The target is a LuxR C-terminal-related transcriptional regulator from Actinomycetes, and the sequence shown may be only one domain of it. Proteins of this family typically bind DNA through a helix-turn-helix. The binder is an antibody Fv.

Target sequence: MTGSPTAPVRAAVSAHVTRLSGVRGRVLELIASGRSSKEICRELFLSRTALDYHVMSLRGALRASNRASIVARAYHEGLLVVGVWPPELTAA

Starting binder, heavy then light variable domain: VH: QVQLVQSGGGVVQPGRSLKLSCLASGYDFDYSHLNWVKQRPGRGLEWIGRIRFLNGNTHYNQDFKDRFTISRDKSKNTLYLQMNSLRPEDTAVYYCARRYRSGLADWGQGTLVTVSS VL: DIQMTQSPSTLSASVGDRVTITCKASENVYYYLSWYQQKPGKAPKLLIYGASDLHTGVPSRFSGSGSGTDFTLTISSLQPDDFATYYCGQLIGTLLTFGQGTKVEVK

Residues are numbered sequentially along each chain. The prefixes H: and L: mark the binder's heavy and light chains; residues without a prefix belong to the target. Every structure here, and every gain, loss or null result, is a computed estimate, not a measurement.

The site combines helix surface with loops. Arg10, Arg26, Glu29 and Glu77 supply charge from the helices, Val81 and Val82 form a greasy loop, and the chain's tail, from Pro86 to Ala92, adds Glu88 and Leu89. In the starting model, H:Arg50 forms a salt bridge with Glu88, H:Arg52 with Glu29, H:Arg101 with Glu77 and L:Asp53 with Arg10. H:Tyr27 and H:Tyr31 lie against the tail, while L:Tyr32 and L:Ile92 cover Val82. This design is the first incumbent, the one each variant must beat.

The first variant carries H:arginine 52 to tyrosine, in CDR-H2. The arginine pairs with Glu29 and lies against Glu88. The sequence containing this swap is predicted to bind the target with essentially unchanged tightness, so the incumbent stays. H:Tyr52 replaces the salt bridge with a hydrogen bond to Glu29 and still packs against Glu88, which may be why so little changes.

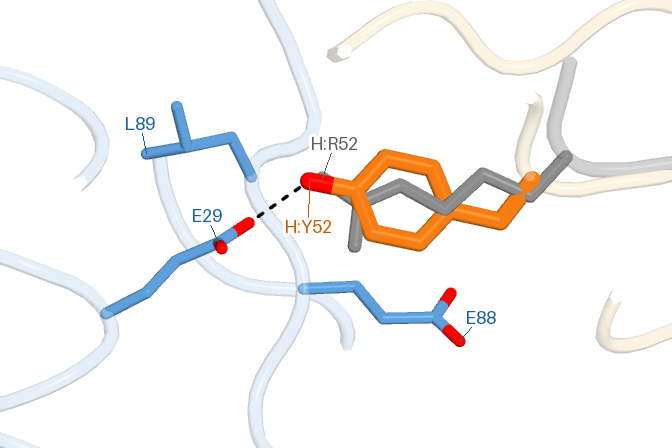
H:arginine 52 to tyrosine, with the old side chain in gray, the new one in orange and target residues Glu29, Glu88 and Leu89 in blue. These views use one predicted model apiece and draw its polar contacts as dashes; the text follows the consensus of the predictions, so the two can differ.

The next variant joins H:histidine 33 to tyrosine with H:arginine 52 to lysine. H:His33, in CDR-H1, packs on Val81 and Thr90, and its side chain hydrogen-bonds to the backbone of Leu89; H:Arg52 is as before. Checked in silico, the pair looks like a binder downgrade, and neither swap is kept. The model gives no trustworthy placement for either residue, so the contacts can't explain the loss or divide the blame.

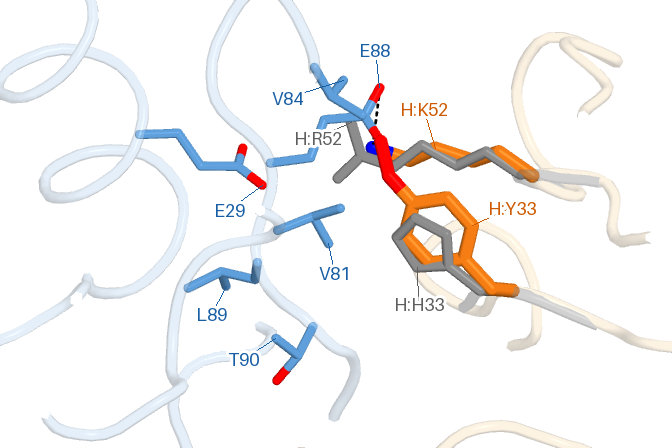
H:histidine 33 to tyrosine and H:arginine 52 to lysine, near target residues Glu29, Val81, Val84, Glu88, Leu89 and Thr90.

Now H:tyrosine 31 to leucine, alone. This CDR-H1 tyrosine packs on Leu89. Against the target, the swap makes for a far better binder, by prediction, and it is carried forward. H:Leu31 settles on Gly25 and Arg26 instead. Nearby, the side chains of H:Ser32 and H:Arg98 gain hydrogen bonds to the backbone of Ala92, and H:His33 gains one to Glu88. The H:Arg101 salt bridge with Glu77 disappears, as does L:Tyr31's packing on His76. Perhaps the smaller side chain leaves its neighbors freer to engage the tail.

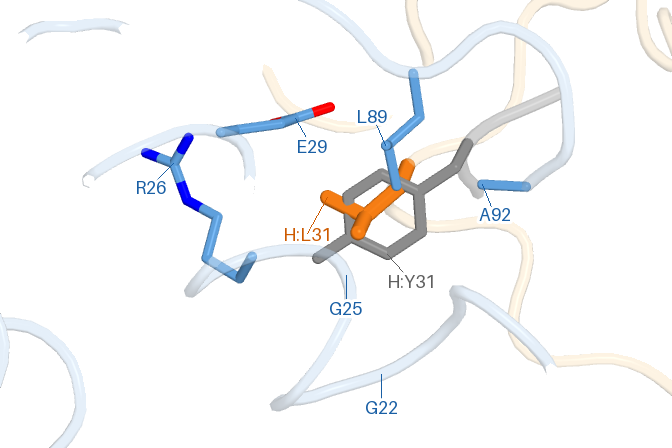
H:tyrosine 31 to leucine, near target residues Gly22, Gly25, Arg26, Glu29, Leu89 and Ala92.

Three swaps come together next: H:arginine 101 to tyrosine, L:serine 52 to tyrosine and L:aspartate 53 to serine. In the incumbent, H:Arg101, in CDR-H3, packs on Leu79 and Ala91, its side chain hydrogen-bonds to the backbone of Glu77, and its own backbone pairs with Thr90. In CDR-L2, L:Ser52 only grazes Arg10, while L:Asp53 forms a salt bridge with it. Put simply, the trio is predicted to make this binder stick to the target more tightly, and all three are carried forward. H:Tyr101 keeps the Thr90 pairing and spreads over Ala12, Gly78, Leu79 and Ala91; L:Tyr52 packs on Ser4. Contacts to Arg10 are lost, including the salt bridge. An aromatic ring plausibly suits the nonpolar patch around Leu79, but the gain belongs to the set.

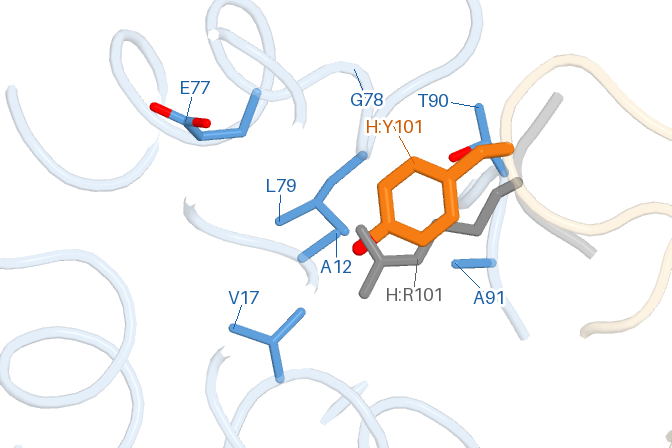
H:arginine 101 to tyrosine, near target residues Ala12, Val17, Glu77, Gly78, Leu79, Thr90 and Ala91.

H:histidine 33 to leucine is then paired with H:arginine 52 to lysine. The histidine hydrogen-bonds to Glu88 and to the backbone of Leu89. The arginine holds Glu29 and packs on Glu88, but also sits near the like-charged Arg26. Relative to the incumbent, the pair is predicted to strengthen the association with the target, and both swaps are carried forward. H:Leu33 makes only slight contact with Val81, Glu88 and Leu89, while H:Lys52 keeps the Glu29 salt bridge and the Glu88 packing without crowding Arg26. Less charge repulsion may help, though the two effects can't be separated.

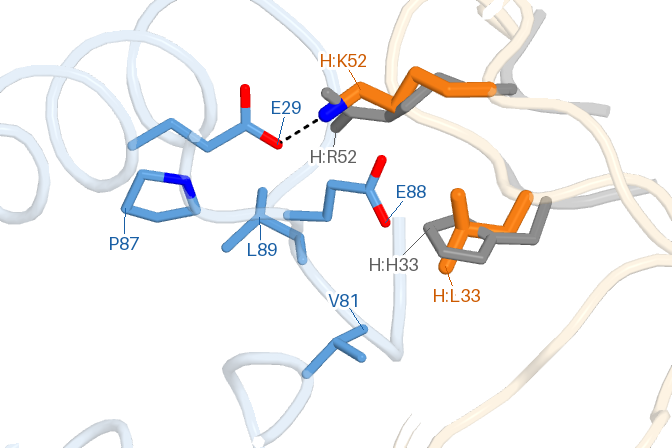
H:arginine 52 to lysine and H:histidine 33 to leucine, near target residues Glu29, Val81, Pro87, Glu88 and Leu89.

H:arginine 99 to valine changes a CDR-H3 residue that packs on Thr90. Once the swap is made, the interaction with the target is predicted to be undermined, and arginine stays. Valine still packs on Thr90, and the light chain even gains contacts with Val82, but H:Arg50 loses its salt bridge with Glu88. That lost charge pairing may account for the decline.

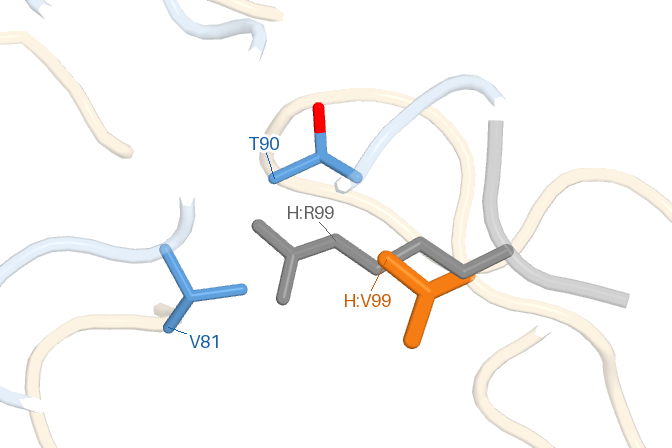
H:arginine 99 to valine, near target residues Val81 and Thr90.

L:glycine 93 to arginine alters CDR-L3, where the glycine merely brushes Val81 and Val82. The sequence containing this swap is predicted to bind the target about as tightly as before, so glycine stays. The arginine does pack on Val82, but a nonpolar valine offers its charge no partner, which may be why the extra contact earns nothing.

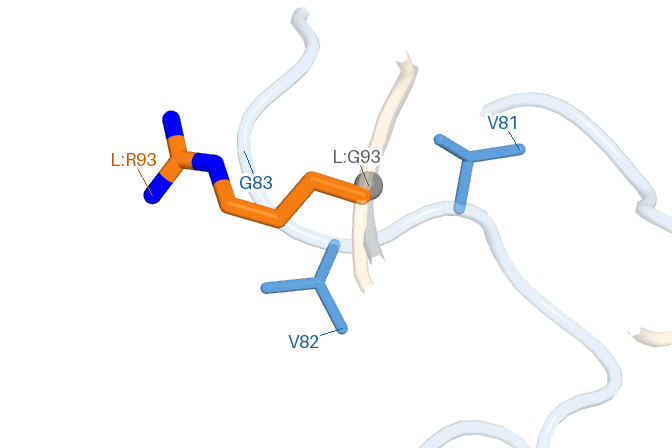
L:glycine 93 to arginine, near target residues Val81, Val82 and Gly83.

H:lysine 52 to asparagine returns to the residue that bridges to Glu29 and packs on Glu88. Checked in silico, it looks like a severe binder downgrade, and lysine stays. The new side chain has no reliable modelled position. Asparagine is both shorter and uncharged, so it probably can't replace lysine's reach and salt bridge; the earlier tyrosine was uncharged too, but large enough to touch both glutamates.

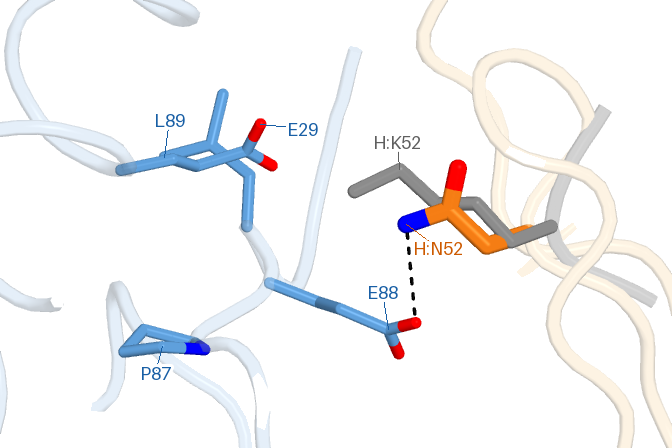
H:lysine 52 to asparagine, near target residues Glu29, Pro87, Glu88 and Leu89.

Another trio follows: H:lysine 52 to arginine, H:tyrosine 101 to arginine and L:tyrosine 52 to serine. H:Lys52 makes the contacts just described, H:Tyr101 covers Gly78, Leu79 and Ala91, and the side chain of L:Tyr52 now hydrogen-bonds to the backbone of Pro5. Against the target, the set makes for a worse binder, by prediction, and the incumbent stands. H:Arg52 keeps its salt bridge but again lies near Arg26. H:Arg101 gains hydrogen bonds to the backbone of Val17 and Glu77 while giving up Gly78 and Ala91, and L:Ser52 loses Pro5. The lost nonpolar cover may outweigh the new polar contacts, but no single swap can be blamed.

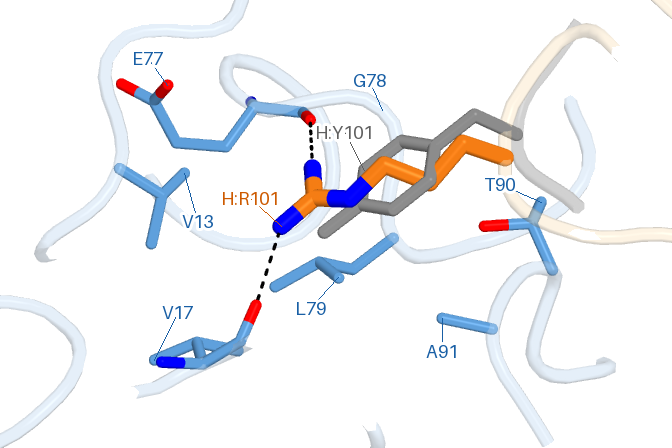
H:tyrosine 101 to arginine, near target residues Val13, Val17, Glu77, Gly78, Leu79, Thr90 and Ala91.

H:leucine 31 to phenylalanine comes with L:serine 53 to aspartate. The leucine packs on Gly25, Arg26 and Leu89; the serine hardly meets Arg10 and Ala11. Put simply, the pair is predicted to make this binder stick to the target much less tightly, and neither swap is kept. Phenylalanine packs on Arg26, Glu29 and Leu89, and the aspartate regains a salt bridge with Arg10, though H:Leu54 loses Arg26. These contacts don't explain so large a drop; the bulk of the ring is one possible cause.

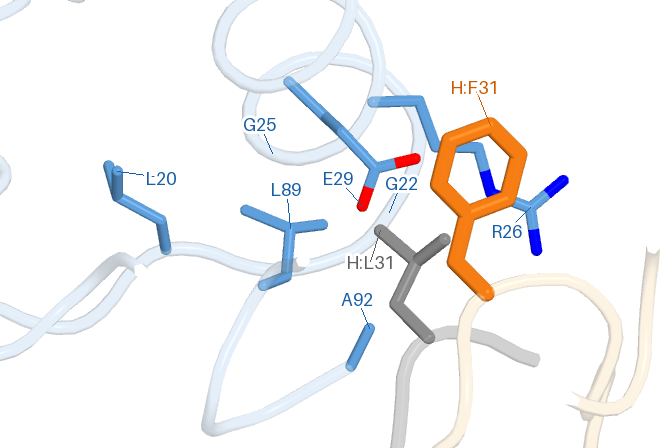
H:leucine 31 to phenylalanine, near target residues Leu20, Gly22, Gly25, Arg26, Glu29, Leu89 and Ala92.

The same phenylalanine at H:31 is next combined with H:leucine 33 to asparagine, replacing a leucine that has only light contact with Val81, Glu88 and Leu89. Relative to the incumbent, the pair is predicted to weaken the association with the target greatly, and both leucines stay. H:Phe31 now packs on Gly22, Arg26 and Ala92, and H:Asn33 hydrogen-bonds to Glu88 and the backbone of Leu89. On paper the contacts look richer, so they leave the loss unexplained.

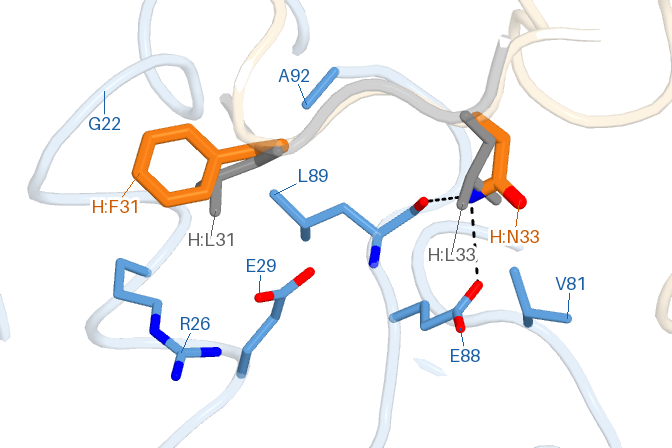
H:leucine 31 to phenylalanine and H:leucine 33 to asparagine, near target residues Gly22, Arg26, Glu29, Val81, Glu88, Leu89 and Ala92.

L:tyrosine 31 to arginine changes a CDR-L1 residue that packs on Arg10 and hydrogen-bonds through its side chain to the backbone of His76. Once the swap is made, the interaction with the target is predicted to be preserved much as in the incumbent, and tyrosine stays. The arginine has only faint contact with Arg10, so the tyrosine's contacts probably contribute little.

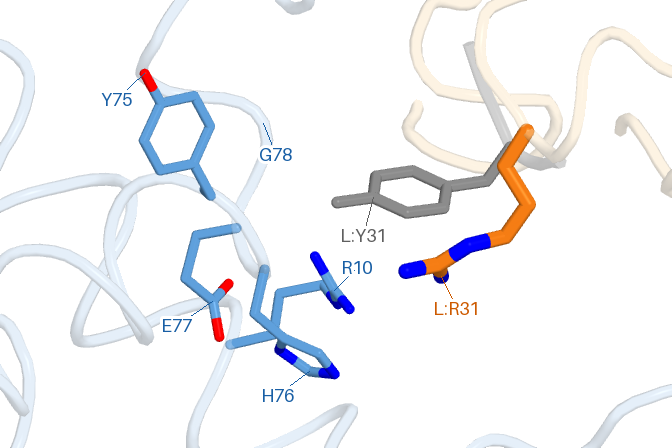
L:tyrosine 31 to arginine, near target residues Arg10, Tyr75, His76, Glu77 and Gly78.

H:arginine 99 to glutamate revisits the residue on Thr90, this time reversing its charge. The sequence containing this swap is predicted to bind the target far more loosely, and arginine stays. No dependable pose shows where the glutamate goes. With the milder loss for valine, this suggests that a positive charge is favored here.

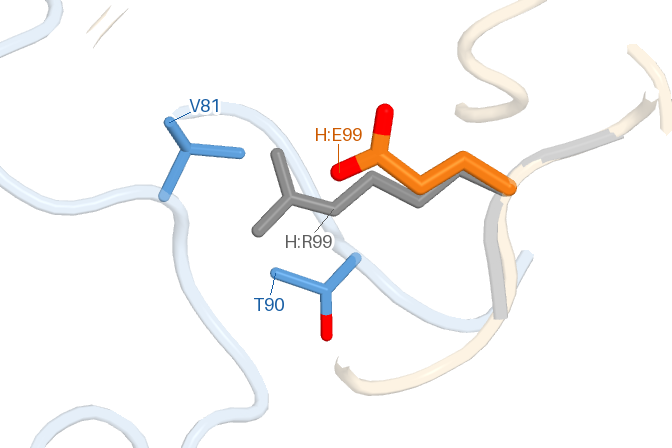
H:arginine 99 to glutamate, laid onto the earlier design's pose, near target residues Val81 and Thr90.

Three swaps follow: H:leucine 31 to tyrosine, L:tyrosine 30 to asparagine and L:tyrosine 31 to aspartate. H:Leu31 packs on Gly25, Arg26 and Leu89, L:Tyr30 has no lasting contact with the target, and L:Tyr31 touches Arg10 and His76. Checked in silico, the set looks like a drastic binder downgrade, and none is kept. The model places none of the new residues reliably, so the cause stays open, although restoring the bulkier H:Tyr31 may contribute.

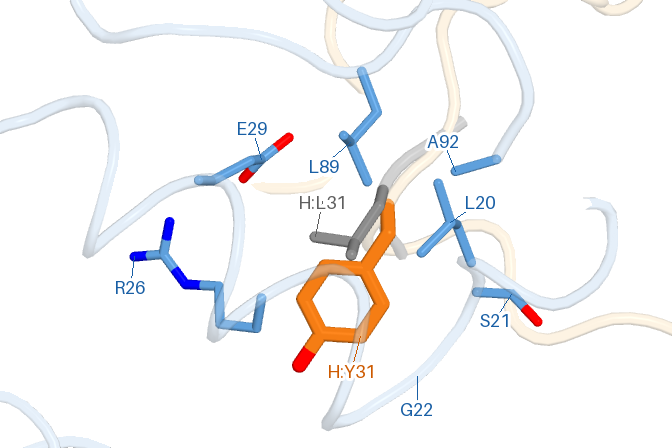
H:leucine 31 to tyrosine, laid onto the earlier design's pose, near target residues Leu20, Ser21, Gly22, Arg26, Glu29, Leu89 and Ala92.

L:tyrosine 31 to leucine tests that light-chain position alone, removing the side chain that meets Arg10 and His76. Against the target, the swap makes for an essentially unchanged binder, by prediction, and tyrosine stays. Leucine keeps no stable contact with the target, which again suggests that this position matters little.

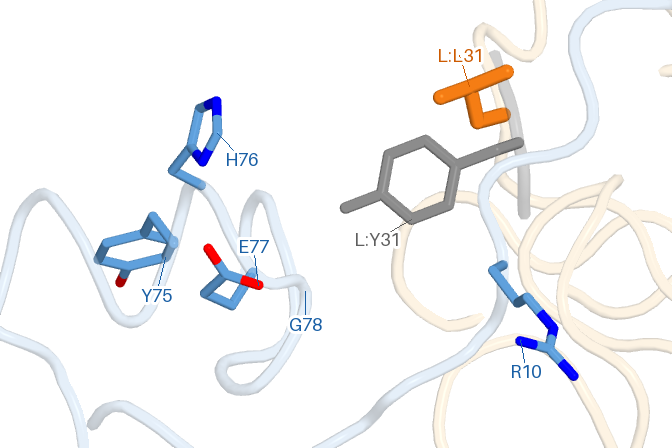
L:tyrosine 31 to leucine, near target residues Arg10, Tyr75, His76, Glu77 and Gly78.

H:tyrosine 100 to phenylalanine is paired with L:serine 53 to glutamine. The tyrosine packs on Ala91, and the serine has only marginal contact with Arg10 and Ala11. Put simply, the pair is predicted to leave this binder sticking to the target about as before, and the incumbent stays. Phenylalanine still covers Ala91 and adds Thr18 and Arg19, while glutamine makes little contact. The tyrosine's hydroxyl has no recorded hydrogen bond to lose, which fits the flat result.

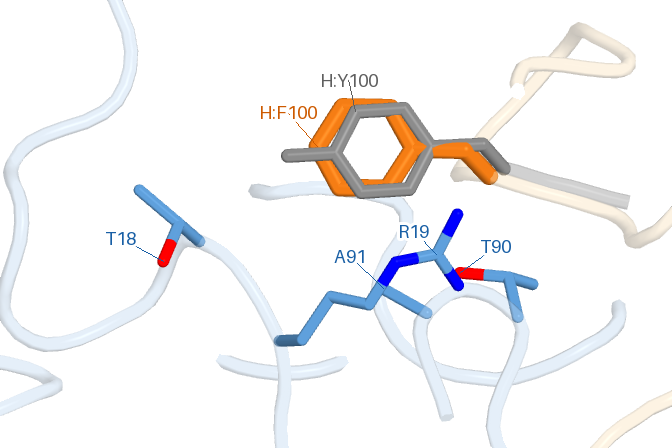
H:tyrosine 100 to phenylalanine, near target residues Thr18, Arg19, Thr90 and Ala91.

The overall best is therefore the design that emerged from the leucine 33 and lysine 52 pairing. It differs from the start by H:Leu31, H:Leu33, H:Lys52, H:Tyr101, L:Tyr52 and L:Ser53, and is predicted to bind far better than the starting design.

Final binder, heavy then light variable domain: VH: QVQLVQSGGGVVQPGRSLKLSCLASGYDFDLSLLNWVKQRPGRGLEWIGRIKFLNGNTHYNQDFKDRFTISRDKSKNTLYLQMNSLRPEDTAVYYCARRYYSGLADWGQGTLVTVSS VL: DIQMTQSPSTLSASVGDRVTITCKASENVYYYLSWYQQKPGKAPKLLIYGAYSLHTGVPSRFSGSGSGTDFTLTISSLQPDDFATYYCGQLIGTLLTFGQGTKVEVK

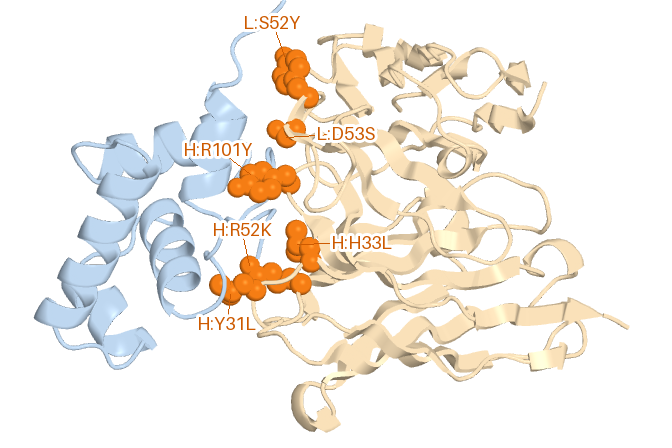
The whole final complex, with the target in pale blue, the binder in pale orange and the side chains that differ from the start as orange spheres.

What the predictions favor is a heavy chain that grips the target's tail and the neighboring helix. At H:31 they prefer leucine, which packs on Gly25, Arg26 and Leu89. Its advantage over tyrosine is isolated once, and every later return to an aromatic fares far worse, though always alongside other swaps. At H:52 the side chain should reach Glu29 and Glu88: lysine serves well, tyrosine matches arginine in the starting design, and asparagine should be avoided. H:99 should remain arginine, since valine costs affinity in the predictions and glutamate costs much more. H:Arg50, never varied, pairs with Glu88 and seems worth keeping.

Tyrosine at H:101 suits the nonpolar surface of Gly78, Leu79 and Ala91, and leucine at H:33 belongs to the best design, but both were judged only in combinations. At H:100 an aromatic ring on Ala91 appears sufficient, with or without the hydroxyl. The light chain looks more tolerant: L:31 accepts arginine or leucine without predicted cost, and arginine at L:93 adds nothing. L:Tyr52 reaches Pro5, but its own value is unproven, and a salt bridge from L:53 to Arg10 does not rescue the variant that regains it. The broader lesson is to match charge to Glu29 and Glu88, keep nonpolar cover over Leu79 and Ala91, avoid bulk at H:31, and never assume that more contacts mean tighter predicted binding.